The binder, a nanobody, covers a surface of a Streptomyces nucleotidyltransferase domain-containing protein formed by a helical stretch, a strand and neighboring loops. The patch is rich in leucine, alanine and proline, with scattered acidic and polar side chains.

Target sequence: MTPTLVDPHAVPAVLRPYFTELVRRTHRLCGARLVSVVAVGSVALGDYRHGRSDVDVTVVLDGPPPASLLLDLAAELAHPALPCPAAGLELAVYDVGFAARPSGDAGYLLDLNTGPLLPFAGQVAGADAP

Starting nanobody: QVQLQESGGGLVQTGGSLRLSCKASGRTSNILEMAWSRQAPGKQREFVASIILRLGSPYYSGSVKGRFTVSRDNAKETVYLQMNDLKPEDSAVYYCAANNPFLGRPRKGSYNYWGRGTQVTVSS

The predicted pose of the binder on its target:
Amino acid sequence: MTPTLVDPHAVPAVLRPYFTELVRRTHRLCGARLVSVVAVGSVALGDYRHGRSDVDVTVVLDGPPPASLLLDLAAELAHPALPCPAAGLELAVYDVGFAARPSGDAGYLLDLNTGPLLPFAGQVAGADAP
Amino acid sequence: QVQLQESGGGLVQTGGSLRLSCKASGRTSNILEMAWSRQAPGKQREFVASIILRLGSPYYSGSVKGRFTVSRDNAKETVYLQMNDLKPEDSAVYYCAANNPFLGRPRKGSYNYWGRGTQVTVSS
């Protein structure tokens, strides 16, 4: 089965090295389980604004992965390991069964929210300290 | 479920050094990232440094890059922040934080777990 992978040349040029490496790492780690890696949100809609917009990615897997695979994926795609040139990365991983029949509730296997602006949480309006 | 305990804070003169420690305990197996943030009185909390536990990959804010080093000792479930060339503007309560990506973050730019903090005071 050949996975559906976002074409790095279909994204804004400033994001191409990032998407190329994101796709490469995701495919390597997920292997035969990988169904798709797609851009969503502003990149997919063509209204991405560099310096302001996030990169939003959906990964779909076929079959239940071990938790260690999901943690390896999160670790290799997190901003310290793969610096995001956008405001941040929002990446969700779903099982193919959920992606075909979404329930409306959170059904993700993994939710990664990372990036250069995320470490500066105090810049978010209304943010609370512990 | 996860408890974070900071230590190593104190009073130091400008140009001095301190090393902070953060020990994680409880259900730590799914922690992806541990981080240091700080908050001075009357200011918003700001990110200082983080480390991806599985890879040892560090990340630094621009204000501390080159002066601070974050590291991990996996066997002790402890993360360290070595702070060199300290300045009065580094004075703050320093917080350890951690994220579990299976839970998601509770809000953008935050972490699932936070310690109580340790005071660092840099005198002129």

All structures and binding outcomes here are predictions from a modeled interface, not measurements. Numbering runs sequentially along each chain rather than by an antibody scheme. Each candidate is made from, and compared with, the best design so far, called the working design. Residues belong to the binder unless marked as the target's.

## Candidate 1

Phe102Glu + Ser110Val changes two CDR3 residues. Phe102 rests against target Ala67, Leu70 and Leu71, while Ser110 grazes target Ala121. The predicted verdict is a loss.

In a shifted pose, Glu102 forms a backbone hydrogen bond with target Asp111 but brings like charges together. Val110 just reaches target Asn113, and Lys108 loses its salt bridge to target Asp54. Trading hydrophobic packing for repulsion is a plausible cause, though neither swap is isolated.

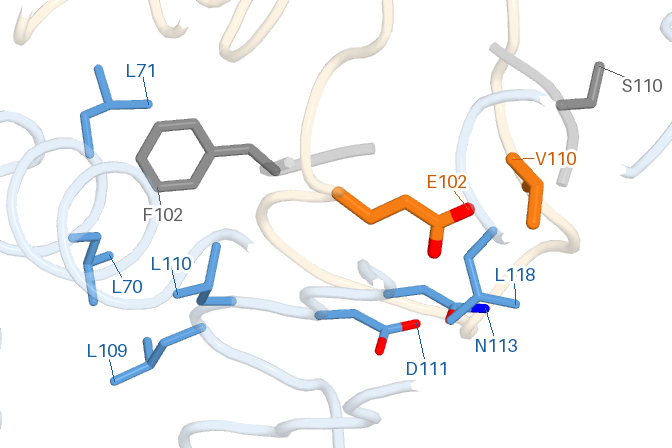
Phe102Glu + Ser110Val near target Leu70, Leu71, Asp111 and Asn113, with old side chains gray, new ones orange and target residues blue. Here and below, any dashes link polar atoms that lie close in one sampled model; only those that persist from model to model count as bonds in the text.

## Candidate 2

Asn100Ala shortens a CDR3 residue that has no lasting contact with the target. According to the model, it likely diminishes binding greatly.

No reliable complex emerges. Contacts do not explain this, although Asn100 may help shape the loop.

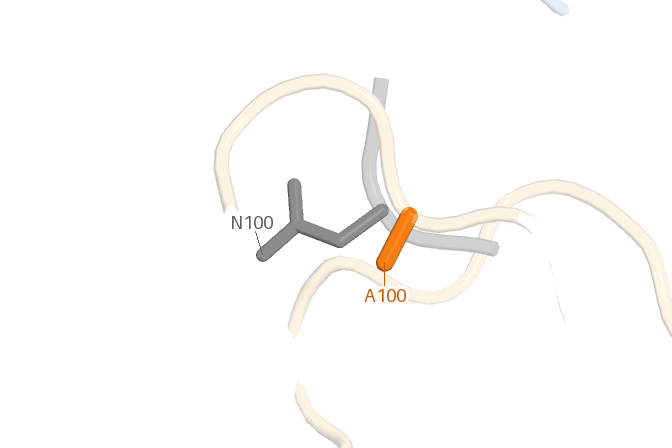
Asn100Ala, with no target residue near enough to draw.

## Candidate 3

In Asn30Asp + Leu55Tyr + Gly104Lys, the main contact altered is that of CDR2's Leu55 with target Ala75 and Glu76. Asn30 brushes target Leu71, and Gly104 has no steady partner. Predicted affinity comes out far behind the working design.

The model cannot place this binder with confidence. Tyrosine may fit poorly against the helix, but either new charge could also be responsible.

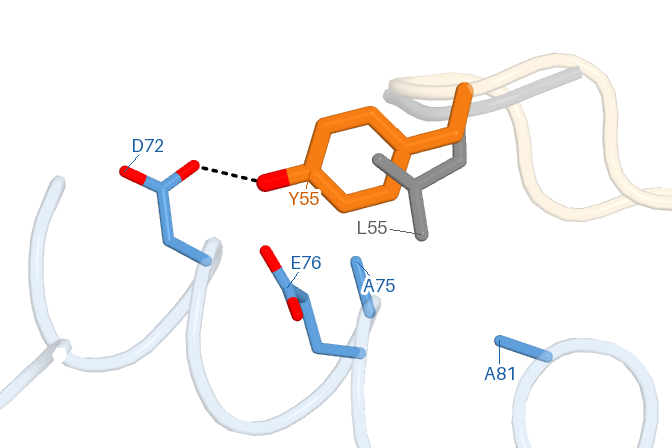
Leu55Tyr beside target Asp72, Ala75, Glu76 and Ala81.

## Candidate 4

Ile52Arg + Pro101Ile replaces CDR2's Ile52, which lies on target Ala75, Ala78 and Pro80, and CDR3's Pro101, which meets target Leu71 and Leu110. Modeled binding goes down sharply.

The pose is unresolved. Arginine would bring a long, charged chain to a nonpolar patch, and removing proline could loosen CDR3. Either might account for the drop.

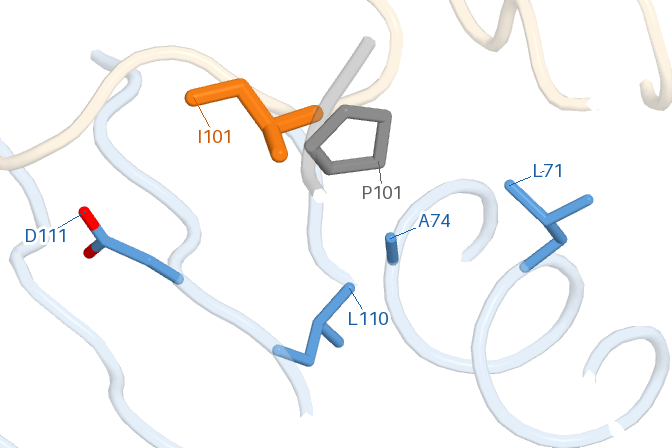
Pro101Ile laid onto the earlier design's pose, near target Leu71, Ala74, Leu110 and Asp111.

## Candidate 5

Arg54Gly + Phe102Trp alters two contacts with the helix. Arg54 in CDR2 lies along target Leu71 and Ala75 and forms a salt bridge with target Asp72, while Phe102 covers target Ala67, Leu70 and Leu71. As a pair, the swaps appear to strongly disfavor predicted binding.

No dependable pose is found. Glycine can supply neither the packing nor the charge of arginine, and tryptophan may crowd the leucines.

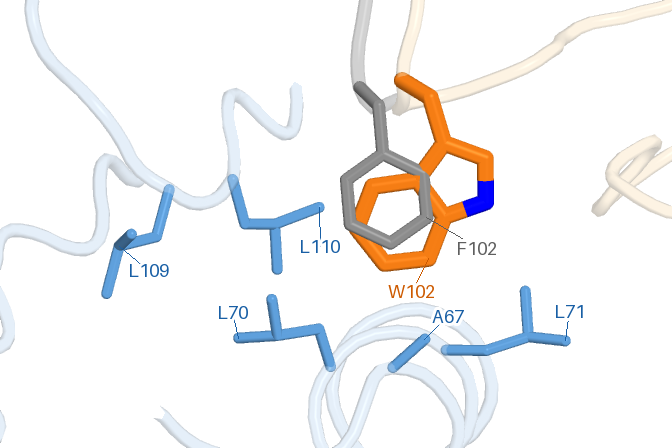
Phe102Trp among target Ala67, Leu70, Leu71 and Leu110.

## Candidate 6

Arg54Pro alone replaces the arginine that touches target Leu71 and Ala75 and pairs with target Asp72. The computed verdict is a large loss.

The binder has no well-defined placement. This suggests that Arg54 matters in its own right, although proline could also distort the CDR2 backbone.

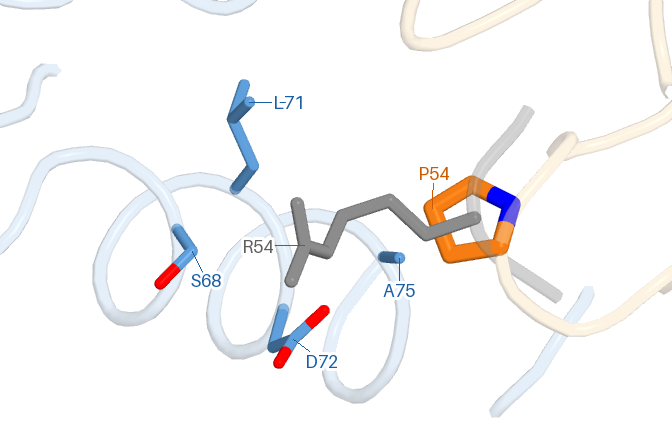
Arg54Pro facing target Ser68, Leu71, Asp72 and Ala75.

## Candidate 7

Pro101Lys + Gly104Arg puts two positive charges into CDR3. Pro101 contacts target Leu71 and Leu110, and Gly104 has no regular contact. The model indicates that the pair likely weakens binding severely.

No trustworthy complex results. Proline and glycine both have unusual backbone preferences, so replacing them may reshape the loop, and lysine is a poor partner for leucines.

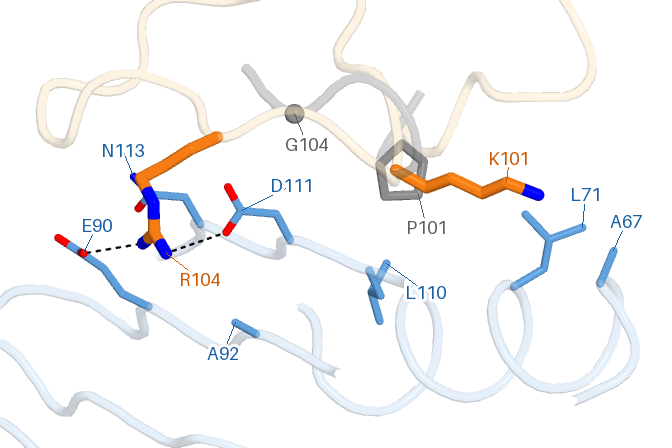
Pro101Lys + Gly104Arg near target Leu71, Glu90, Leu110 and Asp111.

## Candidate 8

Phe102Val + Leu103Val + Arg107Lys makes three CDR3 side chains smaller. Only Phe102 has steady contacts, with target Ala67, Leu70 and Leu71. The variant's predicted affinity falls behind that of the working design.

The pose moves, and Val102 retains only target Leu71. Val103 stays out of contact, and Lys107 skims target Asn113. Reduced hydrophobic coverage at position 102 is a likely contributor, despite new contacts from Phe47 and Tyr111.

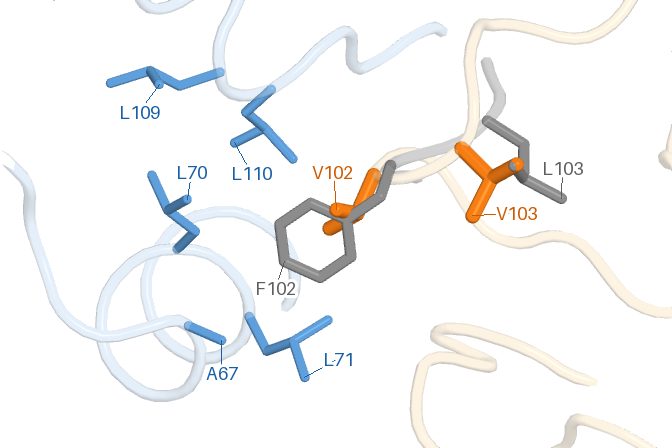
Phe102Val + Leu103Val near target Ala67, Leu70, Leu71 and Leu110.

## Candidate 9

Ser110Arg lengthens the CDR3 residue that only grazes target Ala121. Predicted binding goes up, and this becomes the working design.

Arg110 lies against target Asn113, Thr114 and Phe120. As the pose adjusts, Arg105 also meets target Asn113, while Lys108 gives up its salt bridge to target Asp54. Arginine's reach probably lets it cover the end of the strand and the following loop, which serine cannot do.

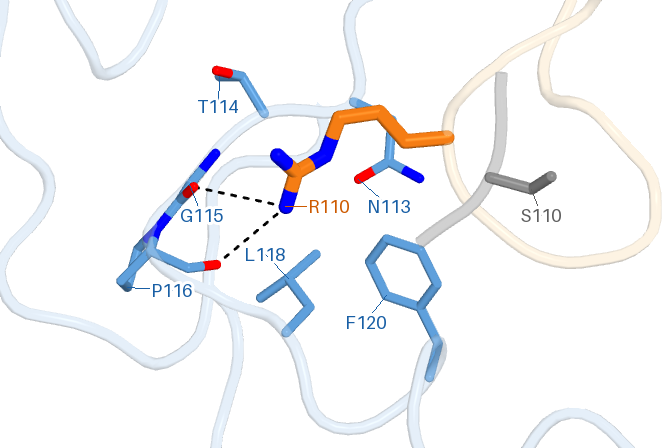
Ser110Arg beside target Asn113, Thr114, Gly115 and Phe120.

## Candidate 10

Leu32Arg + Arg54Gln changes CDR1's Leu32, which sits on target Ala74 and Ala75, and Arg54, the partner of target Leu71, Asp72 and Ala75. Taken together, the swaps appear highly unfavorable to modeled binding.

The model settles on no pose. Glutamine cannot form the salt bridge, and Arg32 would put charge against two alanines. Their separate effects are unknown.

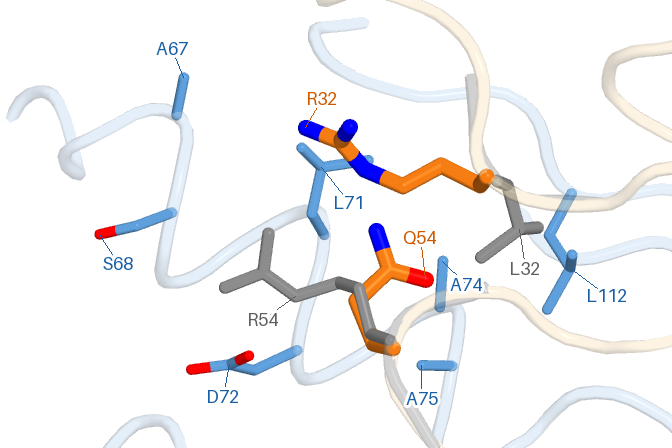
Leu32Arg + Arg54Gln laid onto the earlier design's pose, near target Leu71, Asp72, Ala74 and Ala75.

## Candidate 11

Leu55Ile substitutes an isomer for the leucine touching target Ala75 and Glu76. The predicted verdict is a heavy loss.

There is no reliable structure to inspect. Since size and hydrophobicity hardly change, shape is the likely issue: isoleucine branches closer to the backbone, which may not suit this CDR2 position.

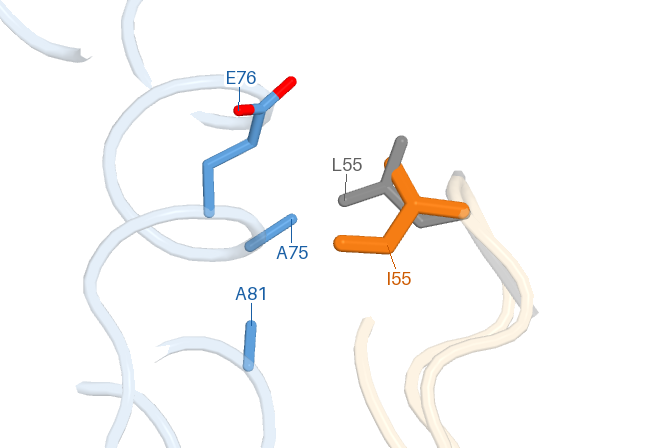
Leu55Ile next to target Ala75, Glu76 and Ala81.

## Candidate 12

Arg110Lys keeps the charge of the residue lying on target Asn113, Thr114 and Phe120. By the model's account, it likely diminishes binding.

Lys110 only brushes target Asn113 and Thr114 and no longer reaches target Phe120. Positive charge alone seems insufficient, and arginine's longer chain and flat guanidinium group probably provide the fit.

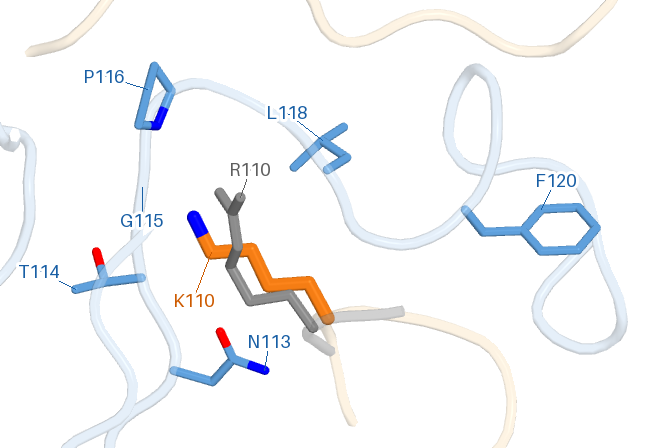
Arg110Lys near target Asn113, Thr114 and Phe120.

## Candidate 13

Ile52Val + Pro58Ala trims two residues in the CDR2 region. Ile52 contacts target Ala75, Ala78 and Pro80, and Pro58 lightly touches target Pro80. Computed affinity comes out ahead, so both swaps enter the working design.

Val52 keeps target Ala75 and Pro80 but loses target Ala78, and Ala58 remains peripheral. The contacts offer no clear explanation, though a smaller side chain or freer backbone might seat the loop more comfortably.

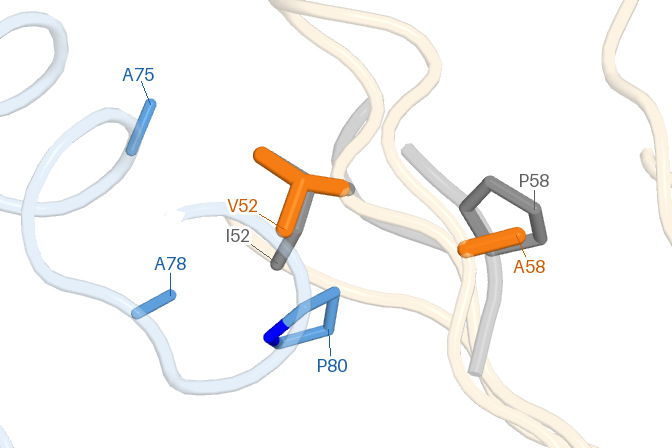
Ile52Val + Pro58Ala beside target Ala75, Ala78 and Pro80.

## Candidate 14

Tyr59Phe + Gly109Arg removes a hydroxyl and adds a charge. Tyr59 now rests on target His79, Pro80 and Pro116, while Gly109 has no steady contact. Predicted binding stays about level, and the working design is unchanged.

Phe59 keeps the same partners, suggesting that the ring does the packing. Arg109 touches target Ala127 and forms a salt bridge with target Asp128. That pairing may be too exposed to help, or the swaps may offset each other.

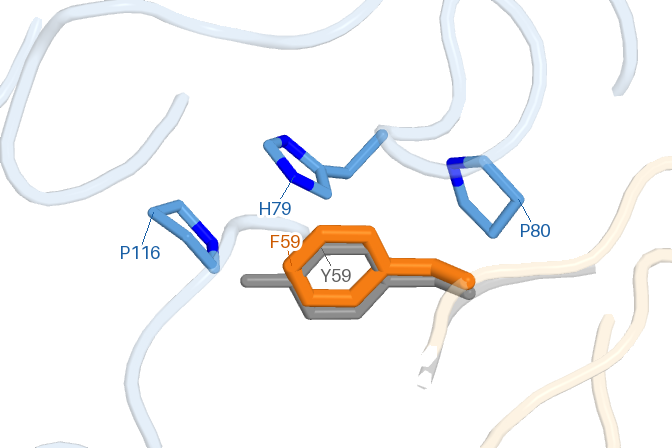
Tyr59Phe against target His79, Pro80 and Pro116.

## Candidate 15

Leu32Ile + Leu103Pro + Asn112Asp spans CDR1 and CDR3. Leu32 sits on target Ala74 and Ala75, Leu103 now skims target Tyr108, and Asn112 has no lasting contact. As a set, the swaps appear to favor predicted binding, and all are carried forward.

Ile32 adds target Leu71, Pro103 nestles against target Tyr108 and Leu109, and Asp112 still lacks a partner. In the shifted pose, Glu33 meets target Pro80 and hydrogen-bonds to target Thr114, Phe47 reaches target Pro116, and Arg105 loses a salt bridge to target Glu90. Broader packing and a stiffer CDR3 may explain the gain, but no single swap can be credited.

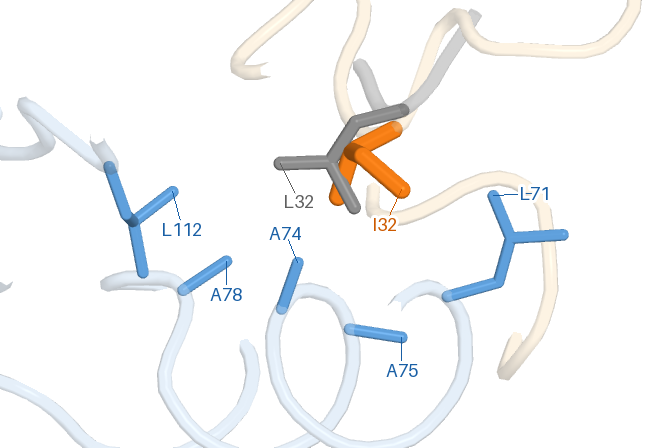
Leu32Ile near target Leu71, Ala74, Ala75 and Leu112.

## Candidate 16

Glu33Asp + Pro103Phe + Arg110Ser changes three interface residues. Glu33 contacts target Pro80 and Thr114, and Pro103 meets target Tyr108 and Leu109. Arg110 now forms a salt bridge with target Asp54 and hydrogen bonds to target Asn113 and the backbone of target Ala87, Gly115 and Leu117. The modeled verdict is a large loss.

Asp33 and Phe103 hold no steady contacts, and Ser110 merely grazes target Phe120. Ile32 and Tyr59 also lose some packing. Removing the arginine's network probably contributes, consistent with the earlier single swaps at position 110.

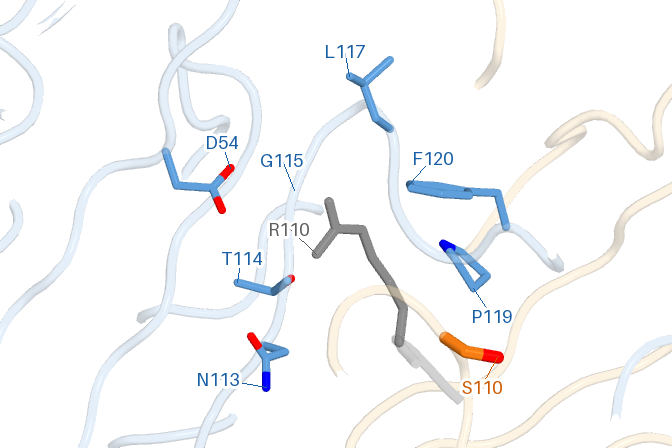
Arg110Ser near target Asp54, Asn113, Gly115 and Leu117.

## Candidate 17

Pro101Glu replaces a proline that now lies on target Leu110 and Leu112 and makes a backbone hydrogen bond with target Asp111. The model suggests that it likely reduces binding.

Glu101 keeps that bond and the contact with target Leu112, and adds a hydrogen bond to the backbone of target Asn113. However, it loses target Leu110, and the pose shifts, breaking the hydrogen bonds from Glu33 to target Thr114 and from Asn99 to target Asn113. Proline's compact, nonpolar ring probably holds the loop better against this strand.

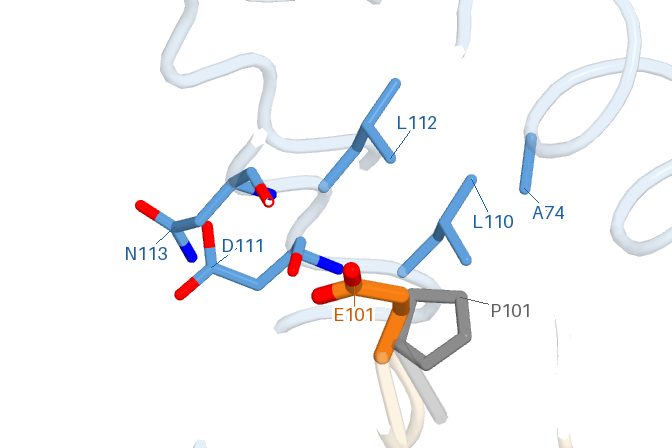
Pro101Glu alongside target Leu110, Asp111, Leu112 and Asn113.

## Candidate 18

Glu33Val + Ser50Trp + Val52Tyr changes three residues around target Pro80. Glu33 also hydrogen-bonds to target Thr114, Ser50 makes only light contact, and Val52 also touches target Ala75. Predicted affinity comes out far behind the working design.

No credible pose is obtained. Two large aromatic side chains may overfill the space, and valine cannot make the glutamate's hydrogen bond.

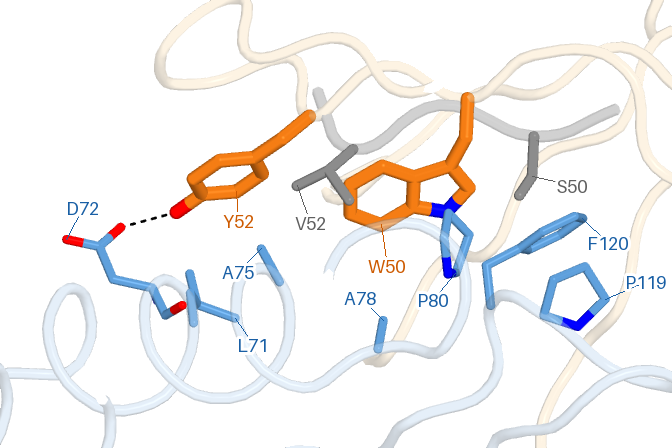
Val52Tyr + Ser50Trp near target Ala75, Ala78, Pro80 and Phe120.

## The resulting design

The best design is candidate 15, which differs from the start by Leu32Ile + Ile52Val + Pro58Ala + Leu103Pro + Ser110Arg + Asn112Asp. It is predicted to bind far better than the starting nanobody, with a confidently modeled interface.

Final sequence: QVQLQESGGGLVQTGGSLRLSCKASGRTSNIIEMAWSRQAPGKQREFVASIVLRLGSAYYSGSVKGRFTVSRDNAKETVYLQMNDLKPEDSAVYYCAANNPFPGRPRKGRYDYWGRGTQVTVSS

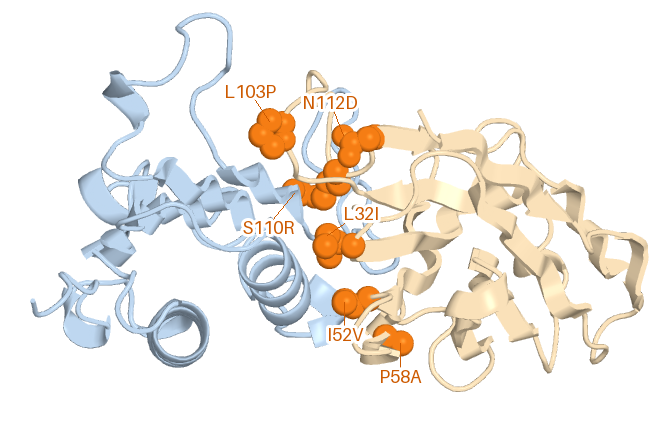
The whole final complex, with the target pale blue, the binder pale orange and side chains that differ from the start as orange spheres.

## What the predictions favor

Along the target's helical face, from Leu70 to Pro80, the predictions favor closely fitted nonpolar side chains: isoleucine at binder position 32, valine at 52, leucine specifically at 55 and phenylalanine at 102. Arg54 adds a salt bridge to target Asp72. Position 59 suits an aromatic ring against target His79, Pro80 and Pro116.

Along the target's strand, they favor Pro101, whose backbone bonds to target Asp111, and a design containing Pro103 and Glu33. The best-supported single gain is arginine at 110, which in the final model reaches target Asp54 and the backbone of the nearby loops. Lysine is not an adequate substitute.

The predictions argue against replacing Arg54, Pro101 or Asn100, even though Asn100 has no steady target contact. Charge on the nonpolar patches and extra bulk near target Pro80 also look unfavorable, though that evidence comes mostly from combined swaps.